Fitting a minibinder to a velvet domain

A phenylalanine sits among the strands of this binding site, in a patch that also holds a tyrosine and several small side chains, with charged residues around it. The target is a velvet domain-containing protein from Hypocreales, and the binder is a helical minibinder of 63 residues. Every structure here is a model, and every effect on binding is computed from such models rather than measured.

Target sequence: MPTKVSYMSTARTHHHHTQERHHAPRIMPDITIGVQPPKRTRAGACLYPPVVAKQSVRESDPDVDYFATAVLLDRQGSVVDGFLEGTKAASRFEVAQSKTAPASFVFPFTDLSISQLGTYTIRVDVYQVSPGDSAGAALVEQLATRVVSVFDADIPSETPSDEERSLMRRARDAGLPMPSSP

Starting binder: MTEWEKEFEKLIKKMKTNGISRDLIEALKQMIEQAVSRGKSDEKIFRILKAFEKILKEKLAQR

Predicted structure:
Amino acid sequence: MPTKVSYMSTARTHHHHTQERHHAPRIMPDITIGVQPPKRTRAGACLYPPVVAKQSVRESDPDVDYFATAVLLDRQGSVVDGFLEGTKAASRFEVAQSKTAPASFVFPFTDLSISQLGTYTIRVDVYQVSPGDSAGAALVEQLATRVVSVFDADIPSETPSDEERSLMRRARDAGLPMPSSP
Amino acid sequence: MTEWEKEFEKLIKKMKTNGISRDLIEALKQMIEQAVSRGKSDEKIFRILKAFEKILKEKLAQR
């Protein structure tokens, strides 16, 4: 169930005394696909560039954890089982700020491959895990990658964009095993 | 067997019984393996299991 648990009403709803009074934060998704998989890949080949979801830092609660999962979708948006190989679960990692970019979080999927010919997207589901039994997990974002076409042929490597390379470099500097071009 | 290991096995069986995709079941196993290898406390592991249990409940409610 894709729900935007944190999204706010697009219209003013109440002026009730029970609400906190402060400047309203921007109501935009703060999680995106920061590094896209290749448009075309060979069946069984490790995806390069890797799939990396990126989360902007807003406020951090040290008791709240996040994780993400990756699943393969067909062109109709239905889950396709058994054809996505690799590590399909990701913890959240912090990537330090630089002169040109603020600190951010990443959910890296660095060893995925697709074993079946066809046309797919990879859907990244991001979950927030709060303390206590009653809090449970909440699905806070669902993101689909661009389309990946899978062939039974050698496919030239794609070059990540400058923005994607910057994020990959900062992740590598944080100690994450980012792949190099095959 | 520890308490979270018992809950983990129960959840895996429940997901399989309810036809949850193999890829999502594998993702759960991978997340638990990562948590153990990183030395996460039993409490944090229980939170992950509860997160997946809620995911399962929501998927079943959507039928």

The binder's second helix runs from target D81 past K88 to S91, while its third faces target Y127 and the loop beyond it. Both reach the phenylalanine, target F67. Each round alters the template, meaning the best design so far.

E58K, on the third helix, is predicted to be tolerated. Neither side chain holds a steady contact with the target, which may be why reversing the charge matters so little, although binder K54 loses its hydrogen bond to the backbone of target A137. The template keeps E58.

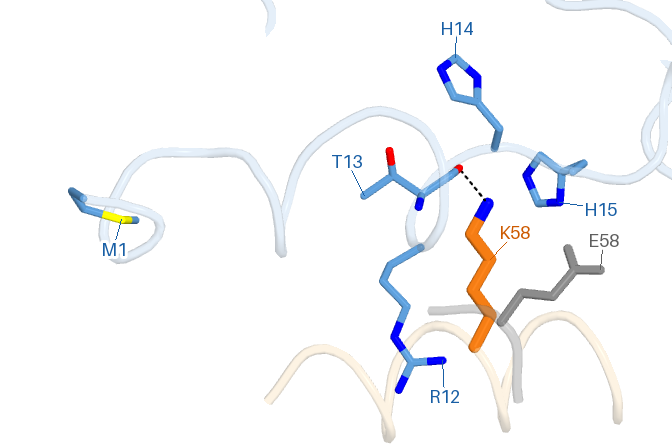
E58K with target M1 and R12 to H15, showing the old side chain in gray, the new in orange and target residues in blue. Dashes in these pictures mark polar contacts in a single prediction; only those that persist from model to model count as bonds in the text.

For Q30L, on the second helix, the prediction is severe damage. The glutamine hydrogen-bonds to the backbone of target G86 and K88 and rests on T87, whereas leucine only leans on A89. Binder S21 and R22 also let go of target D81. Exposed backbone probably needs a polar partner here, and Q30 stays.

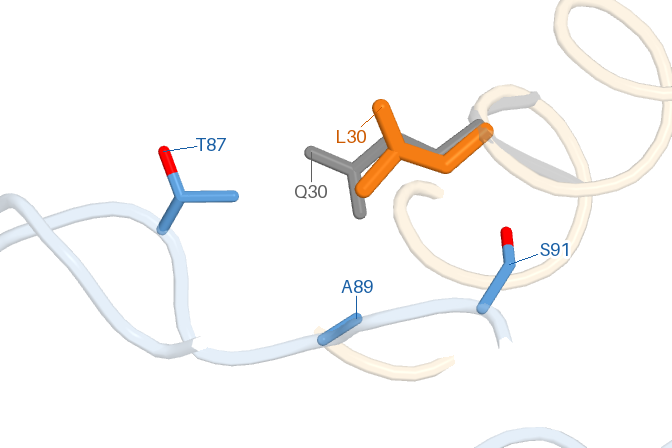
Q30L with target T87, A89 and S91, the old binder laid onto the new pose.

E26D comes out as neutral. The shorter acid on the second helix still lies against target K88 and forms a salt bridge with it, so the extra reach of glutamate seems unnecessary. The template is unchanged.

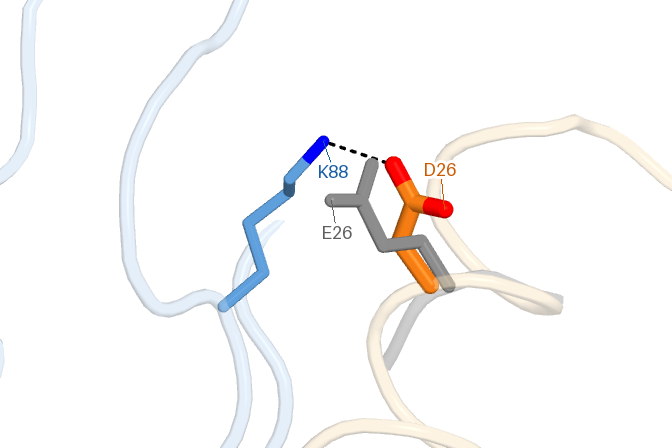
E26D beside target K88.

E26Q is predicted to be tolerated too, and is not adopted. A hydrogen bond to target K88 replaces the salt bridge while the packing persists, suggesting that this position does not need its charge.

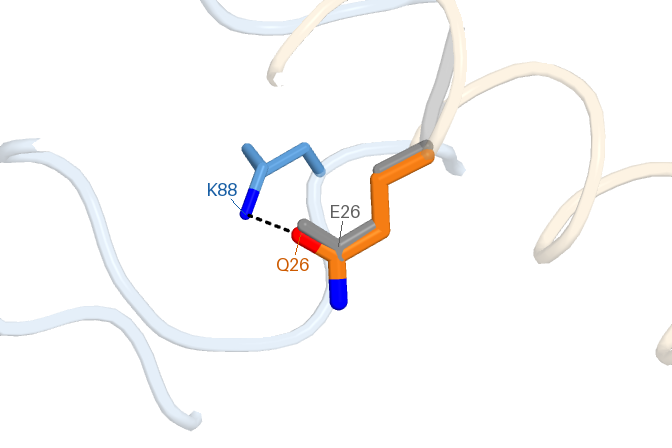
E26Q beside target K88.

A27G is predicted to be very damaging. The alanine nestles against target T69 and K88, but glycine only grazes K88 and A89. Removing the methyl group likely leaves a gap and may loosen the second helix, so alanine remains.

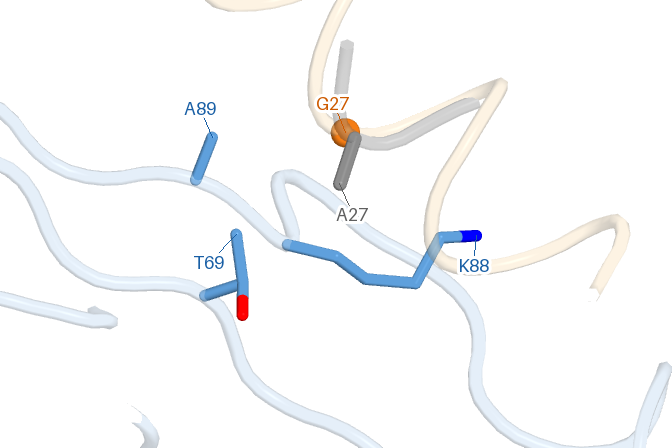
A27G with target T69, K88 and A89.

At the start of the second helix, R22H leaves predicted binding about the same. The salt bridge to target D81 goes, but the backbone hydrogen bond to that residue survives and may be the more useful link. The template retains arginine.

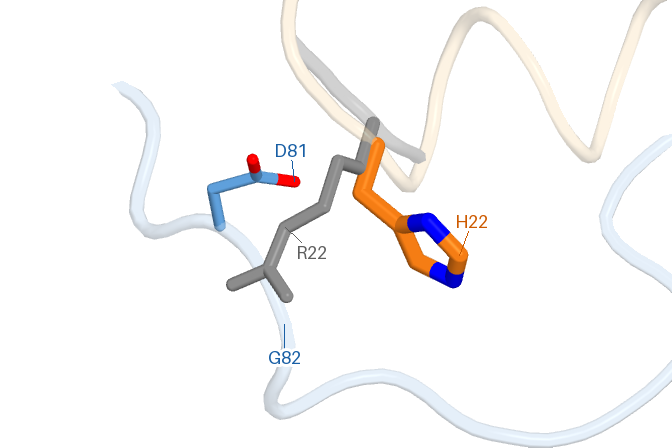
R22H with target D81 and G82.

Q34A is predicted to be damaging. Farther along the second helix, this glutamine hydrogen-bonds to target S91 and the backbone of A89, while alanine makes no lasting contact. A long polar side chain seems to suit this strand, and Q34 is kept.

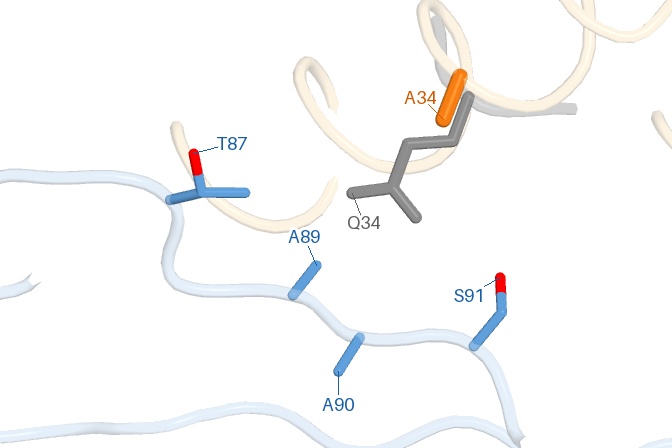
Q34A with target T87, A89, A90 and S91.

I55V, on the third helix, is predicted to be advantageous. Isoleucine rests on target Y127, while the smaller valine meets both Y127 and L139. Elsewhere, binder L24 reaches target V71 and binder K40 pairs with target D65, though binder A51 leaves target F67. Trimming the side chain may let the helices settle more favorably. This design becomes the template.

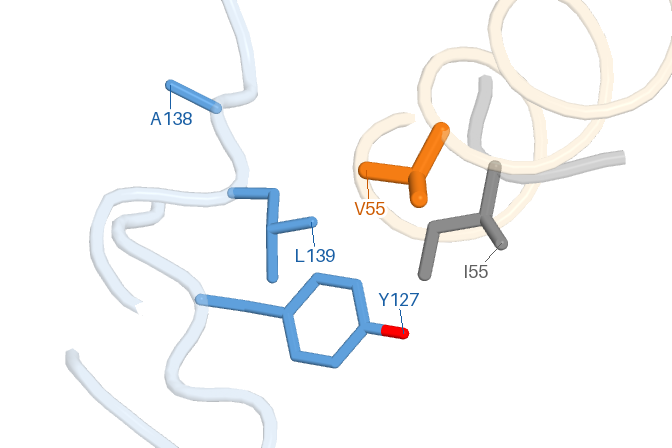
I55V with target Y127, A138 and L139.

The pair Q34F/K59D is modelled as severely damaging and is dropped. Phenylalanine lies across target T87, A89 and A90 but gives up the glutamine's hydrogen bonds to A89 and S91. Binder D59 touches target V79 and turns a repulsion with target R123 into a salt bridge, and the whole binder shifts. The lost hydrogen bonds would fit the result for Q34A, but this round cannot separate the two changes.

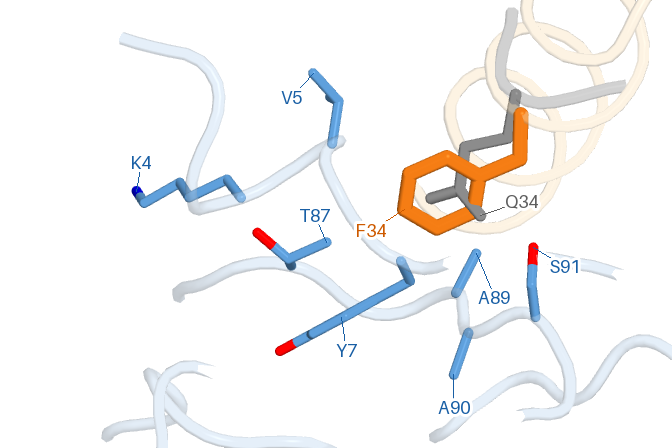
Q34F with target residues including T87, A89, A90 and S91, the old binder laid onto the new pose.

K50Q makes no appreciable difference to predicted binding. This position on the third helix has no stable target partner as either lysine or glutamine, and the template stays as it is.

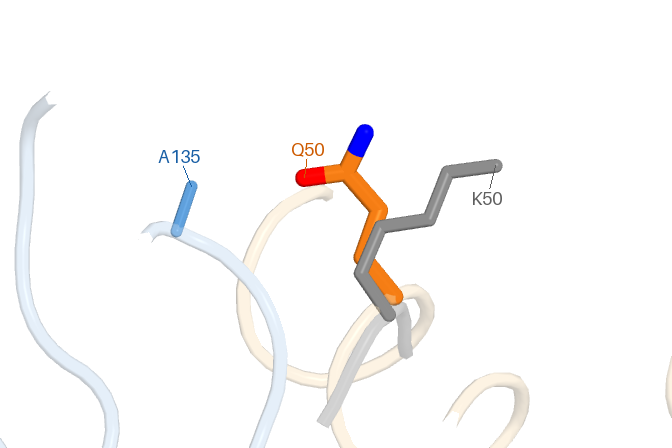
K50Q with target A135.

Together, M31L/V55F are predicted to do heavy damage. On the second helix, leucine keeps the methionine's contacts with target F67 and A89 but loses A90. Binder F55 only brushes target Y127, where valine sat against Y127 and L139, and binder L24 comes off target V71. Too much bulk at position 55 is a plausible cause, though leucine may contribute. Neither is kept.

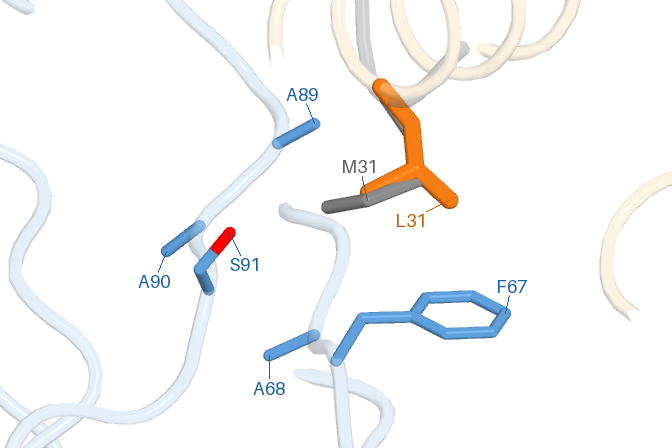
M31L with target F67, A68 and A89 to S91.

S21F/R38Q is also predicted to be strongly damaging. In the loop before the second helix, phenylalanine adds target V79 to the serine's contact with D81. At the helix's other end, glutamine keeps a hydrogen bond to target S91 but loses the arginine's packing against S91 and F93. Binder L24 and F52 also part from target V71 and Y127, respectively. The cost cannot be assigned to either change, and both are discarded.

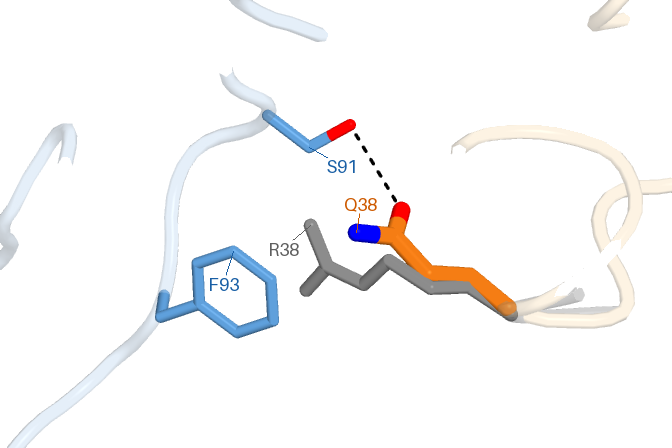
R38Q with target S91 and F93, the old binder laid onto the new pose.

With L28R, the prediction is advantageous. Leucine at this second-helix position has no steady hold on the target, whereas arginine hydrogen-bonds to target Y127, presumably because it is long enough to bring a donor to the tyrosine. Nearby contacts rearrange as well, with binder S21 meeting target V79 and binder D23 forming a salt bridge with target K88. R28 joins V55 in the template.

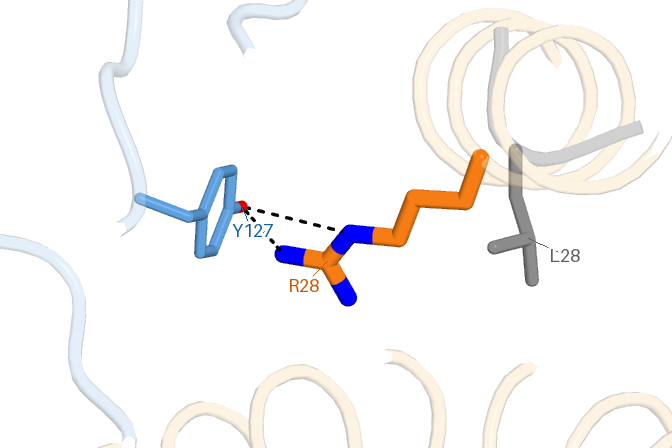
L28R beside target Y127.

S21Y/I48N is predicted to be severely damaging and is set aside. In the template, binder S21 touches target V79 and hydrogen-bonds to D81, and binder I48, on the third helix, lies against target F67. The variant cannot be placed reliably, so it offers no contacts to interpret. A polar residue against the phenyl ring could be responsible, as could a bulky one in the loop.

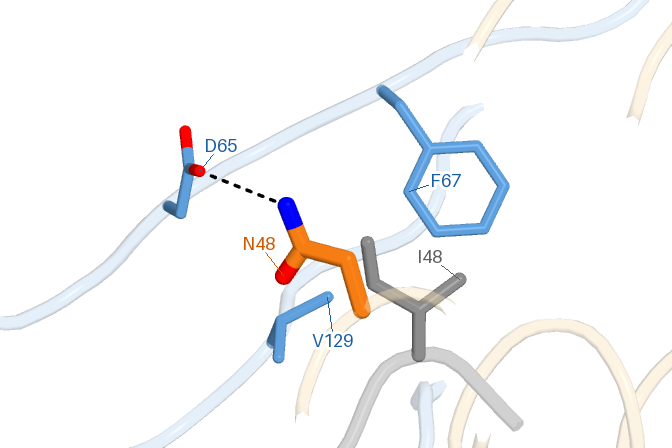
I48N with target D65, F67 and V129.

Severe damage is likewise predicted for V55R. Valine is only lightly in touch with target Y127 and L139 in this template, yet with arginine no dependable binding arrangement emerges. A long, charged side chain probably fits poorly by this nonpolar patch, and valine stays.

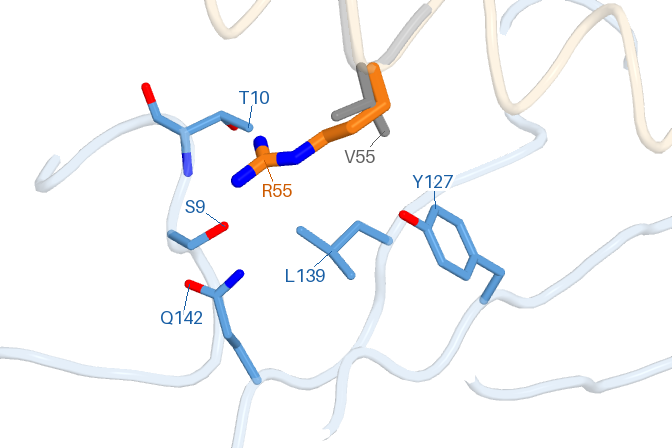
V55R with target residues including Y127, L139 and Q142, the variant laid onto the earlier design's pose.

L24K, early in the second helix, is computed to be very damaging. Lysine preserves the leucine's contact with target V71 and adds V79, but it brings a positive charge close to target R123. That repulsion, along with the cost of putting a charge among valines, likely outweighs the extra packing. The template keeps leucine.

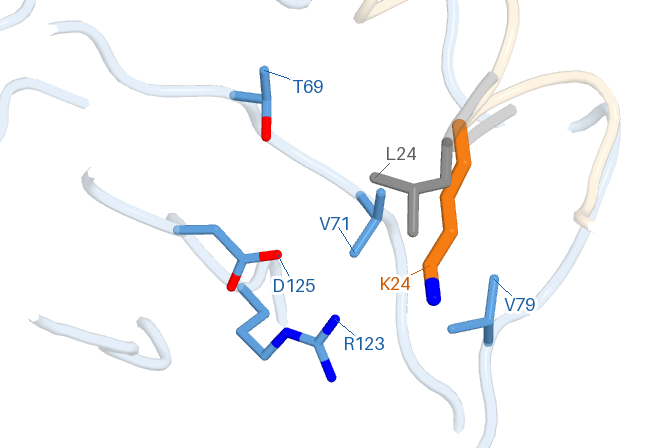
L24K with target T69, V71, V79, R123 and D125.

M31V/A51V is predicted to be advantageous. Binder V31 contacts target F67 and A89, where the methionine in this template meets only F67. On the third helix, V51 trades the alanine's contact with target A137 for Y127, V129 and A138, and binder K54 and V55 now reach A138 too. Compact branched side chains seem to fill this surface well, though neither change is tested alone. Both enter the template.

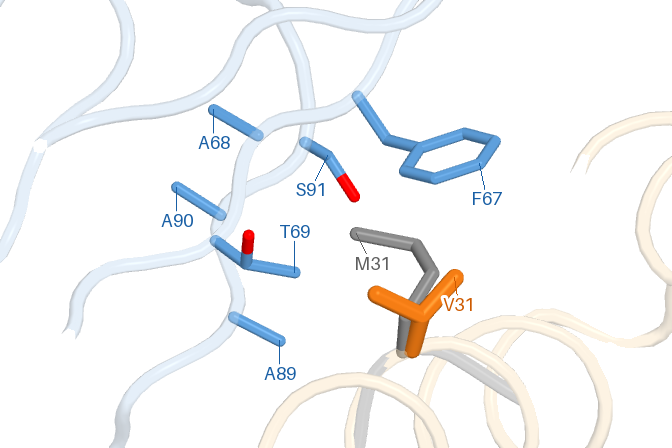
M31V with target F67 to T69 and A89 to S91.

D23Y/E26V is predicted to be highly damaging, and the template stands. Tyrosine removes the like-charge pairing of binder D23 with target D81 and lies on D81, G82 and K88, but the hydrogen bonds to D81 and G82 vanish. Binder R22 and Q30 lose hydrogen bonds as well. Binder position 26 only skims target K88 before and after, so suspicion falls on D23Y, without proof.

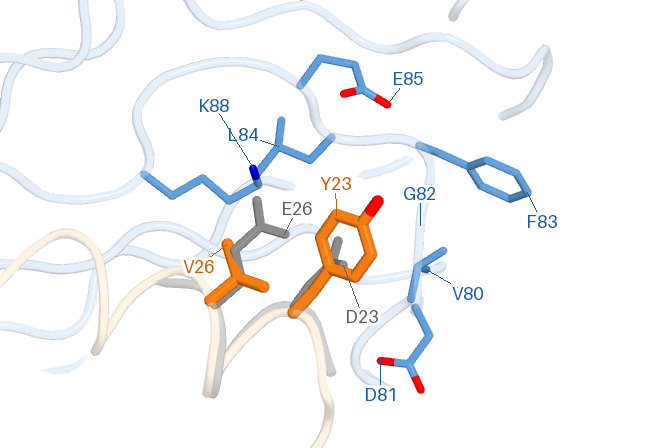
D23Y/E26V with target V80 to E85 and K88.

The best design overall carries L28R/M31V/A51V/I55V. It is predicted to bind far better than the starting binder, and its interface is modelled with confidence.

Final binder: MTEWEKEFEKLIKKMKTNGISRDLIEARKQVIEQAVSRGKSDEKIFRILKVFEKVLKEKLAQR

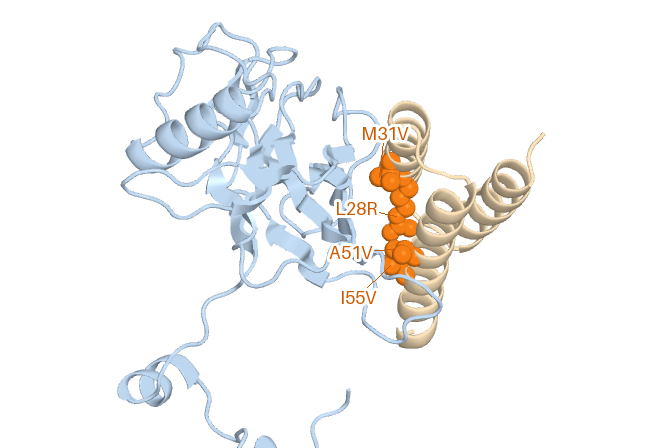
The final complex, with the target in pale blue, the binder in pale orange and side chains that differ from the start as orange spheres.

For this target, the predictions favor a closely fitted nonpolar center. Binder V31, I48 and F52 cover target F67, while binder V51 and V55 sit against target Y127 and its neighbors. Binder L24 on target V71 and binder A27 on target T69 extend that surface. Of the residues tried at position 55, the compact valine does best, whereas the valines at 31 and 51 are supported only as a pair.

Around that center, the predictions favor hydrogen bonds: binder Q30 and Q34 to the target backbone between G86 and A89, binder R28 to target Y127, and binder positions 22 and 23 to the target loop at D81 and G82. Charge appears negotiable at binder positions 22, 26, 50 and 58. Aromatic residues at 21 and 23 are suspect, although they appear only in paired changes. The things to avoid in the binder are glycine at 27, a positive charge at 24, nonpolar replacements for the glutamines at 30 and 34, and a large or charged side chain at 55.